The surface this binder covers is a mostly helical patch of the bacterial large ribosomal subunit protein uL22, where oily side chains lie among charged and polar ones. The binder is a nanobody of 117 residues, with three binding loops called CDR1, CDR2 and CDR3.

Target sequence: MEARARARYVRLSPRKIGRVIDLVRGKGVGEALQLLKFLPKRAAVPVEKTIRSAVANAVHNTEGRRIDPDQLWIKEIRVDGGATMKRWRARAMGRANLIRKRTSHITVVVSEQEGEGEES

Starting nanobody: EVQLVESGGGLVQPGRSLTLSCAASGSTFSKYPMGWYRQAPGKQRELVAAILGKSTLYADSVKGRFTISRDNAKNSIYLQMNSLRPEDTALYYCARAKSSYDDDLYWGQGTQVTVSS

This is the structural model for those sequences.
Amino acid sequence: MEARARARYVRLSPRKIGRVIDLVRGKGVGEALQLLKFLPKRAAVPVEKTIRSAVANAVHNTEGRRIDPDQLWIKEIRVDGGATMKRWRARAMGRANLIRKRTSHITVVVSEQEGEGEES
Amino acid sequence: EVQLVESGGGLVQPGRSLTLSCAASGSTFSKYPMGWYRQAPGKQRELVAAILGKSTLYADSVKGRFTISRDNAKNSIYLQMNSLRPEDTALYYCARAKSSYDDDLYWGQGTQVTVSS
């Protein structure tokens, strides 16, 4: 069973988010969320929210099955470059400057731990 | 209830090394991430390093110089600090996550590291 979530137009560069996602990729969801508490909130919060959304989708998508969040792991997590966000800043004399800010899209896929003995 | 006790701080010259230790008591040590933070006078507390299972994190300012490690048999984590600089001067805190669902951390009392000529 898999569930997915995506955060679009996150106002942080893909490089900064990439450092965070590399640390949590392939970990249990609980472990990842705990680890994110140790990271700078600017980068960690968007990743945390996306993981939590994927978990919520997993719980919601099960028909009659009880999903234990502690049995979920991060099967896939990636960041893609988003559109550059254009912002205008007011300046003296009514002028405005165009400011370009990179954005990112975060994708998280969580899966249940497969209980097959072949893997361990 | 978790108690965290730091040790190993002191006064050292620039370029030297120091090892900090943090012992945890009364906890299921291996299930939770632990880490080191530091706070220099007039600055905000910042993450230095964290460890969860086999995974480690480091602040950019200490990468390549500091190494965090964990000894589950002794319920302890360590911070090996090499090539110390005056800007590493700070009160160093051990921290542990309280649960997977809270933002709160358990904190130790801190151990002072001073890097000065």
């Amino acid at each position: 069973m898999e569930a997915r979530a995506r955060a679009r137009y996150v106002r942080l560069s893909p490089r900064k988010i990439g450092r965070v996602i590399d640390l949590v990729r392939g970990k249990g969801v609980g472990e990842a969320l705990q680890l994110l508490k140790f990271l700078p909130k600017r980068a960690a919060v968007p990743v945390e929210k996306t993981i939590r959304s994927a978990v919520a989708n997993a719980v919601h998508n099960t028909e009659g099955r009880r999903i234990d969040p502690d049995q979920l792991w991060i099967k896939e997590i990636r960041v893609d470059g988003g559109a550059t966000m254009k912002r205008w800043r007011a300046r003296a004399m009514g002028r405005a400057n165009l400011i370009r800010k990179r954005t990112s899209h975060i994708t998280v896929v969580v899966s249940e731990q497969e209980g097959e003995g072949e893997e361990s | 209830e978790v108690q965290l006790v730091e040790s190993g701080g002191g006064l050292v010259q620039p370029g030297r090394s120091l090892t900090l230790s943090c012992a945890a008591s009364g906890s299921t040590f291996s299930k939770y991430p632990m880490g080191w933070y530091r706070q220099a006078p007039g600055k905000q507390r910042e993450l230095v390093a964290a460890i969860l299972g086999k995974s480690t994190l480091y602040a950019d300012s200490v990468k390549g110089r500091f190494t965090i490690s964990r000894d589950n048999a002794k319920n302890s984590i360590y911070l090996q600090m090499n090539s110390l600089r005056p800007e590493d001067t700070a009160l160093y805190y051990c921290a542990r996550a309280k649960s997977s669902y809270d933002d709160d951390l358990y904190w130790g009392q801190g151990t002072q590291v001073t890097v000065s000529s």

Every structure and every effect on binding described here is computed, not measured. Each step mutates the incumbent, the best design so far. Residues belong to the nanobody unless marked as the target's, and numbering runs sequentially along each chain, without an antibody scheme.

Problem: How does a variant with leucine 52 to phenylalanine, serine 55 to threonine and alanine 97 to leucine stack up against the starting design on predicted binding?

Solution: It comes out ahead and becomes the incumbent. The start has no reliable placement on the target, so there are no old contacts to compare. In CDR2, Phe52 now rests against target Glu31 and Leu35, while Thr55 touches target Leu23 and hydrogen bonds to target Lys27. In CDR3, Leu97 lies against target Gln34 and Lys37. Larger nonpolar side chains plausibly help seat the loops, though no single mutation can take the credit.

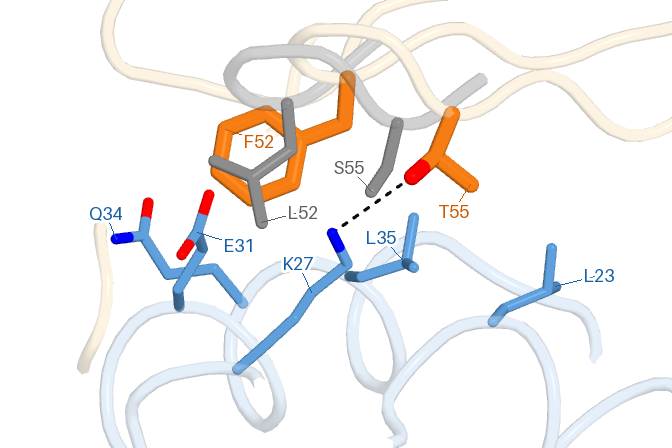
Leucine 52 to phenylalanine and serine 55 to threonine, with old side chains gray, new ones orange, and target Leu23, Lys27, Glu31, Gln34 and Leu35 blue. The close-ups each come from a single predicted structure, whose polar contacts are dashed; some don't hold up in repeat predictions, and the text doesn't count them.

Problem: How does leucine 97 to alanine, with serine 100 to tyrosine, compare with the incumbent in predicted affinity?

Solution: It falls short. Leu97 packs against target Gln34 and Lys37, whereas Ala97 only grazes target Phe38. Position 100 trades target Gln34 for target Gly30 and Leu33, plus a backbone hydrogen bond to target Arg52. Other CDR3 backbone bonds also appear, but these gains seem not to repay the lost packing.

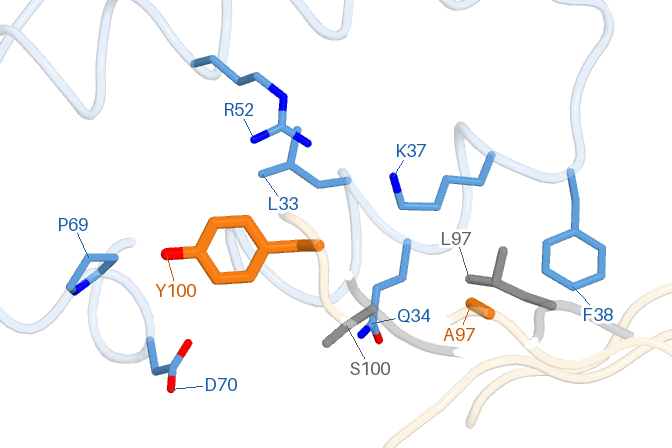
Serine 100 to tyrosine and leucine 97 to alanine, near target Leu33, Gln34, Lys37, Phe38 and Arg52.

Problem: With threonine 56 to aspartate and alanine 95 to aspartate, is the nanobody predicted to bind more tightly than the incumbent?

Solution: No, far less tightly in the model, and it has no dependable pose. Thr56 in CDR2 only brushes target Leu23, but Ala95 in CDR3 sits against target Phe38. Burying a carboxylate beside that ring would strip it of water, a likely cost, although the two mutations are not tested apart.

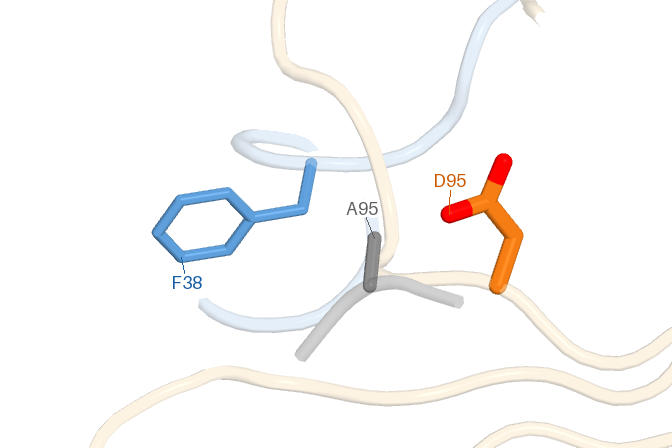
Alanine 95 to aspartate, beside target Phe38.

Problem: Would glycine 53 to arginine, with threonine 55 to serine, be expected to outcompete the incumbent?

Solution: Yes, plausibly it would, and both CDR2 mutations are kept. Gly53 has no lasting contact, while Arg53 lies against target Glu31 and forms a salt bridge with it. Ser55 keeps the hydrogen bond to target Lys27 but gives up target Leu23, and Pro33 loses target Leu35. Reaching the glutamate may outweigh those losses.

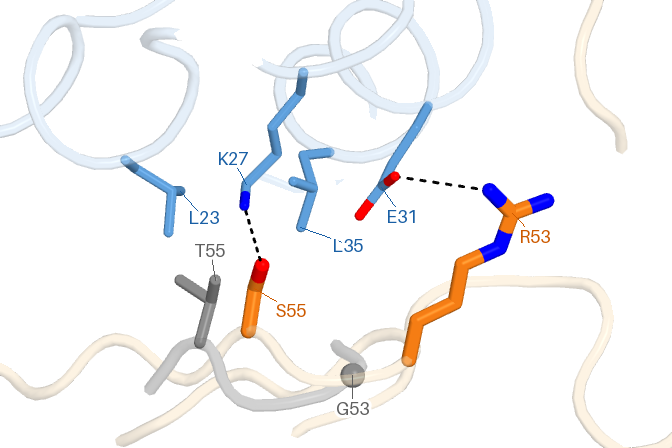
Threonine 55 to serine and glycine 53 to arginine, with target Leu23, Lys27, Glu31 and Leu35.

Problem: Compare the incumbent with a variant carrying leucine 57 to tyrosine, tyrosine 58 to lysine and leucine 105 to valine: which is predicted to bind more tightly?

Solution: The incumbent is. In CDR2, position 57 still meets target Leu23 and Leu39, and position 58 makes no regular contact either way. In CDR3, position 105 still meets target Phe38. Framework Leu47 even gains target Leu39, so the contacts do not explain the decline.

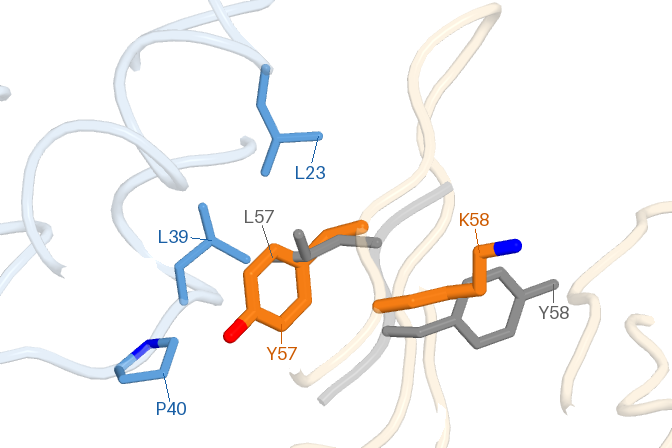
Leucine 57 to tyrosine and tyrosine 58 to lysine, near target Leu23, Leu39 and Pro40.

Problem: How do tyrosine 32 to glutamine, serine 55 to methionine and leucine 97 to tyrosine together stack up against the incumbent on computed binding?

Solution: Far behind it, with no trustworthy placement. In the incumbent, Tyr32 of CDR1 skims target Gln34, Ser55 bonds to target Lys27, and Leu97 fits against target Gln34 and Lys37. Methionine lacks serine's hydroxyl, and tyrosine may be too bulky at 97, but the blame cannot be divided.

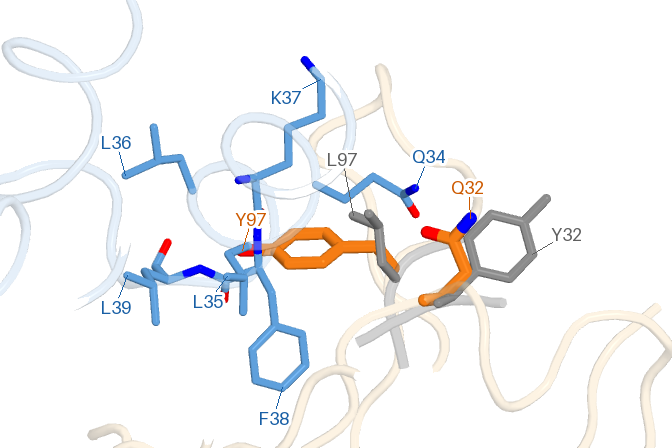
Leucine 97 to tyrosine and tyrosine 32 to glutamine, laid onto the earlier pose beside target Gln34, Lys37 and Phe38.

Problem: How does methionine 34 to leucine, with arginine 53 to asparagine, compare with the incumbent in modelled affinity?

Solution: It matches closely, and the incumbent stays. Either residue at CDR1 position 34 just grazes target Phe38. Asn53 replaces the packing and salt bridge at target Glu31 with a hydrogen bond, which suggests that a neutral polar partner can serve about as well as a charged one.

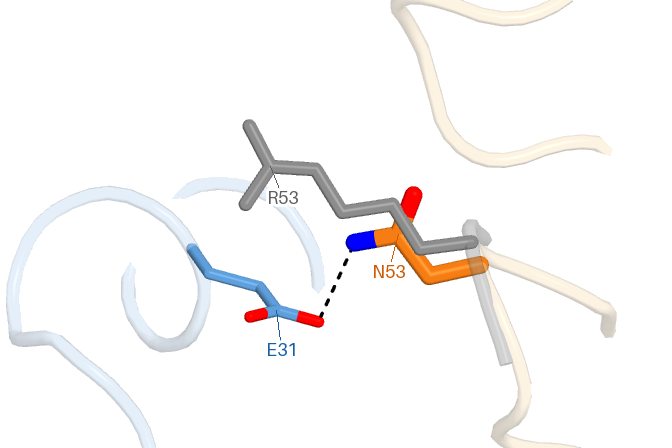
Arginine 53 to asparagine, beside target Glu31.

Problem: With phenylalanine 52 to methionine, leucine 57 to phenylalanine and aspartate 102 to glycine, is binding predicted to be tighter than the incumbent's?

Solution: No, it is predicted to be far weaker, and the pose shifts. Met52 keeps target Gln34 and Leu35 but loses target Glu31. Phe57 keeps target Leu23 and swaps target Leu39 for Leu35, while position 102 still only brushes target Lys37. Arg53 gains a salt bridge to target Asp70, but the links from Ser55 to target Lys27 and from Asp60 to target Arg19 vanish. The reshaped CDR2 may fit less well, and glycine may loosen CDR3.

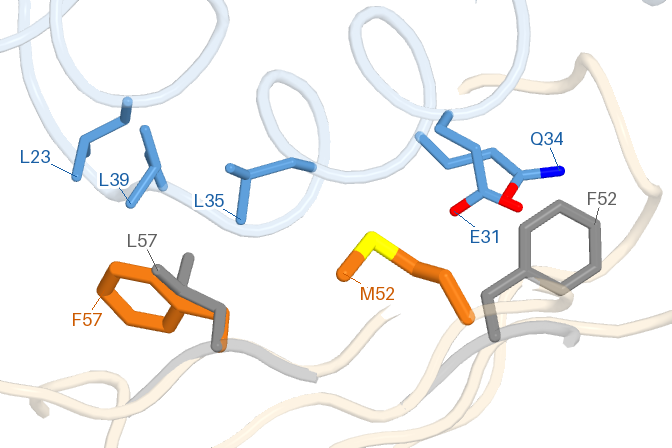
Phenylalanine 52 to methionine and leucine 57 to phenylalanine, with the old binder laid onto the new pose near target Leu23, Glu31, Leu35 and Leu39.

Problem: Would a variant with phenylalanine 52 to asparagine, tyrosine 101 to arginine and aspartate 103 to glutamate be expected to outcompete the incumbent?

Solution: No, plausibly it would lose. Asn52 hydrogen bonds to target Glu31 and Gln34 and still touches target Leu35. In CDR3, position 101 gives up a faint contact with target Lys37, and Glu103 keeps the salt bridge to target Lys41 but no longer packs against either lysine. Ser55 and Asp60 again lose their partners. New hydrogen bonds must displace bonds to water, so they may not replace the value of a buried ring.

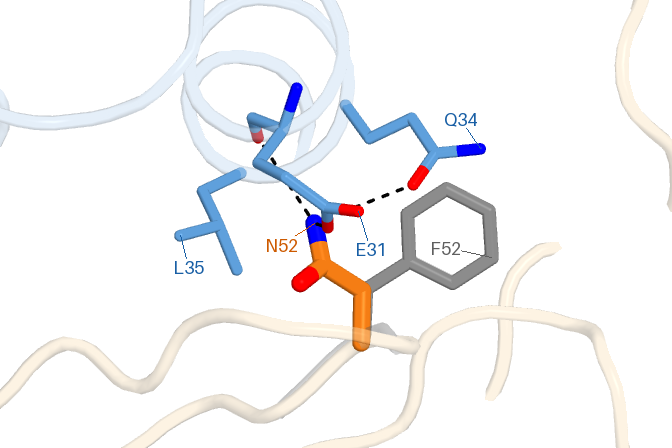
Phenylalanine 52 to asparagine, with the old binder laid onto the new pose near target Glu31, Gln34 and Leu35.

Problem: How does methionine 34 to phenylalanine, with phenylalanine 52 to arginine, stack up against the incumbent on predicted binding?

Solution: Far behind it, and no clear pose emerges. Arginine puts a charge where Phe52 covers target Leu35, and nearby target Glu31 evidently does not rescue the variant. Met34 hardly reaches target Phe38, and this position usually faces a nanobody's core, so a ring there might also disturb CDR1.

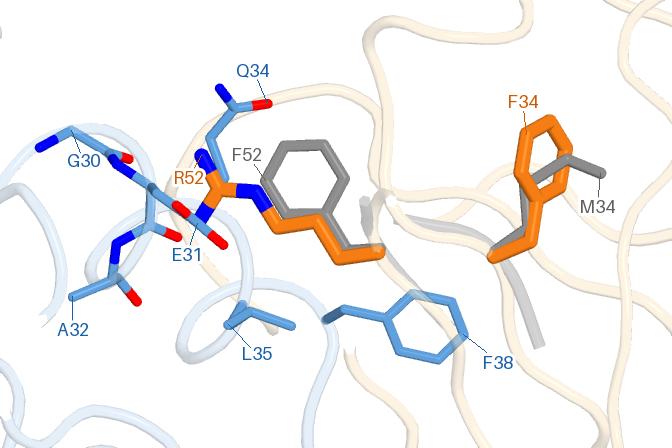
Phenylalanine 52 to arginine and methionine 34 to phenylalanine, laid onto the earlier pose beside target Glu31, Gln34, Leu35 and Phe38.

Problem: How does proline 33 to glutamine, with tyrosine 58 to aspartate, compare with the incumbent in computed affinity?

Solution: It falls far short and cannot be placed with confidence. Pro33 in CDR1 nestles against target Gln34 and Phe38, where a compact, rigid ring probably suits better than a flexible amide. Tyr58 has no steady partner, though replacing it could matter indirectly.

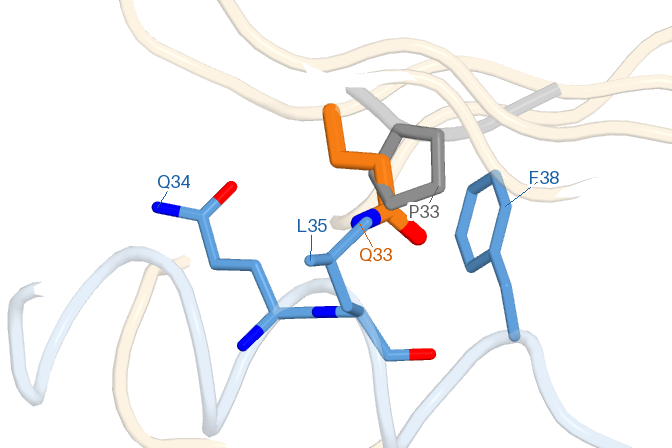
Proline 33 to glutamine, with target Gln34, Leu35 and Phe38.

Problem: With alanine 50 to arginine, leucine 97 to asparagine and leucine 105 to valine, is the nanobody predicted to bind more tightly than the incumbent?

Solution: No, much less tightly in the prediction, with no settled pose. Ala50 in CDR2 and Leu105 in CDR3 both press on target Phe38, and Leu97 lies against target Gln34 and Lys37. A long, charged arginine could crowd the target's ring, while the other two mutations remove nonpolar surface nearby.

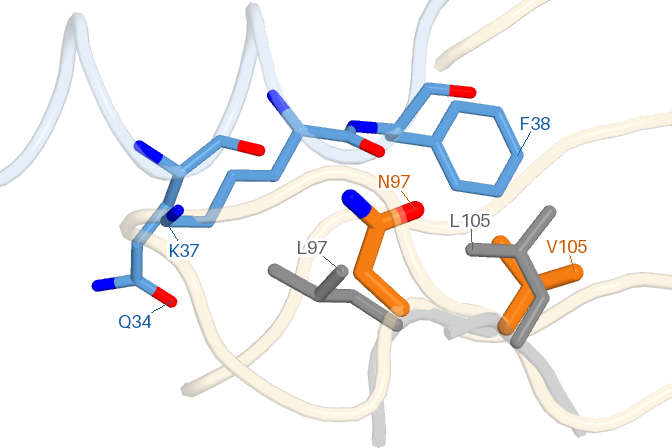
Leucine 97 to asparagine and leucine 105 to valine, laid onto the earlier pose beside target Gln34, Lys37 and Phe38.

Problem: Would a variant with tyrosine 101 to threonine, aspartate 102 to threonine and leucine 105 to phenylalanine be expected to outcompete the incumbent?

Solution: Yes, plausibly it would, and all three CDR3 mutations carry forward. Position 101 loses its light touch on target Lys37, while position 102 retains one. Phe105 takes over from leucine against target Phe38, where ring against ring may fit better, though this mutation is not isolated. In CDR2, Ser55 now packs against target Lys27 and Glu31, and the hydrogen bond to that lysine passes to the Thr56 backbone. The salt bridge from Asp60 to target Arg19 disappears, so it seems dispensable.

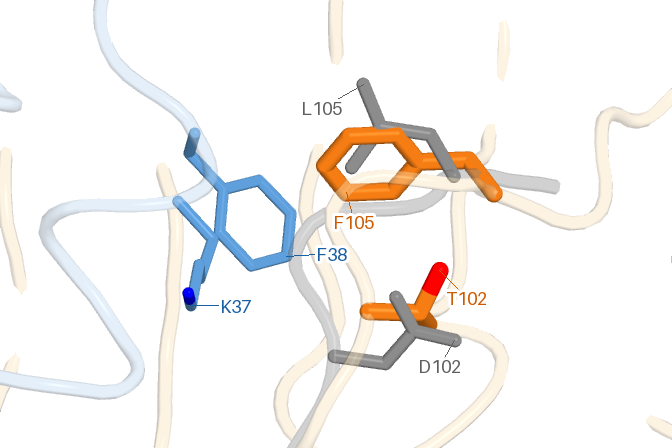
Leucine 105 to phenylalanine and aspartate 102 to threonine, with target Lys37 and Phe38.

Problem: Compare the incumbent with a variant carrying glycine 35 to tyrosine and leucine 57 to valine: which is predicted to bind more tightly?

Solution: The incumbent, by a wide margin, and the variant finds no convincing pose. Gly35 in CDR1 lies just within reach of target Phe38, perhaps leaving no room for tyrosine. Leu57 spans target Leu23, Lys27, Leu35 and Leu39, which the shorter valine may fail to cover. Either mutation could be responsible.

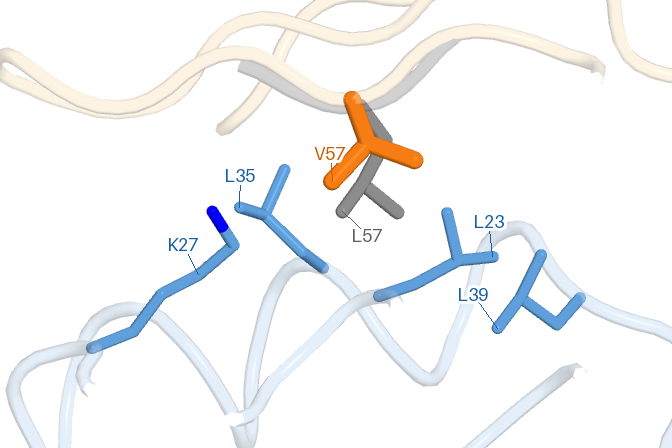
Leucine 57 to valine, laid onto the earlier pose beside target Leu23, Lys27, Leu35 and Leu39.

Problem: How does leucine 57 to isoleucine, with serine 100 to leucine, stack up against the incumbent on modelled binding?

Solution: Ahead of it, and both mutations are kept. Ile57 lets go of target Lys27 but holds target Leu23, Leu35 and Leu39. Leu100 retains serine's backbone hydrogen bond to target Gln34, packs against that residue too, and adds a backbone bond to target Lys37, as does Thr102. A more closely seated CDR3 is a plausible reason for the gain.

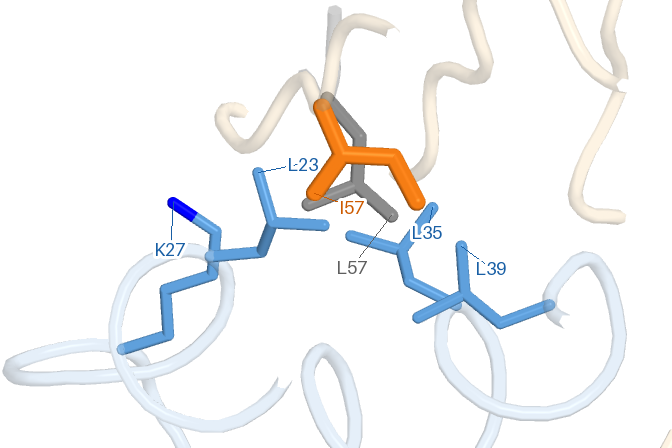
Leucine 57 to isoleucine, with target Leu23, Lys27, Leu35 and Leu39.

Problem: How does isoleucine 51 to phenylalanine, with phenylalanine 52 to tyrosine, compare with the incumbent in predicted affinity?

Solution: It matches closely, so the incumbent stays. Position 51 scarcely meets target Leu35 in either form. Tyr52 preserves the ring's contacts with target Glu31, Gln34 and Leu35 and adds target Gly30, suggesting that the hydroxyl is tolerated without clear benefit.

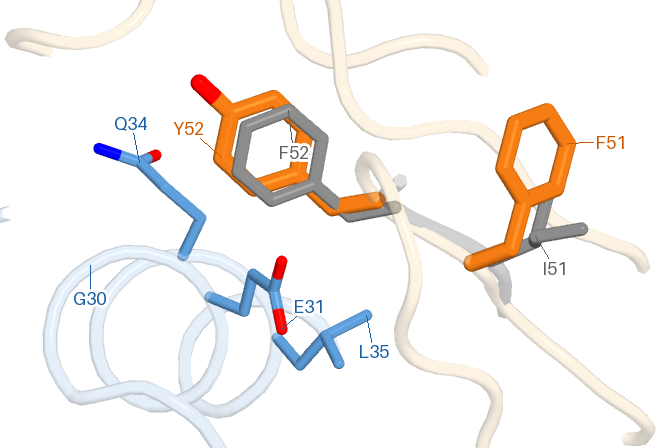
Phenylalanine 52 to tyrosine and isoleucine 51 to phenylalanine, with target Gly30, Glu31, Gln34 and Leu35.

The best design overall is predicted to bind far better than the start, with a confidently modelled interface. It carries the new residues Phe52, Arg53, Ile57, Leu97, Leu100, Thr101, Thr102 and Phe105, with position 55 back at serine.

Final nanobody: EVQLVESGGGLVQPGRSLTLSCAASGSTFSKYPMGWYRQAPGKQRELVAAIFRKSTIYADSVKGRFTISRDNAKNSIYLQMNSLRPEDTALYYCARLKSLTTDDFYWGQGTQVTVSS

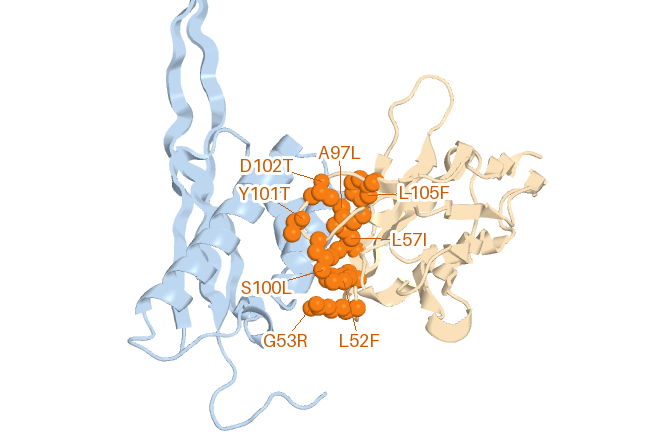
The whole final complex, with the target pale blue, the binder pale orange and the side chains that differ from the start as orange spheres.

The predictions favor a binder that surrounds target Phe38 with snug, uncharged side chains: compact Pro33 and Ala50, framework Tyr37 and Leu47, and aromatic Phe105. In CDR2 they favor an aromatic ring at 52 over target Glu31, Gln34 and Leu35, and leucine or isoleucine at 57 against the target's leucine patch. Polar residues suit the rim, with arginine or asparagine at 53 for target Glu31, a small hydroxyl side chain at 55 near target Lys27, and aspartate at 103 for target Lys41. Along target Gln34 and Lys37, they favor leucines at 97 and 100, supported by CDR3 backbone hydrogen bonds.

The predictions disfavor charge or added bulk at the small positions around target Phe38, namely 33, 35, 50 and 95, as well as losing the ring at 52 or replacing Leu97. Because every step combines mutations, these preferences are inferences from the pattern across variants.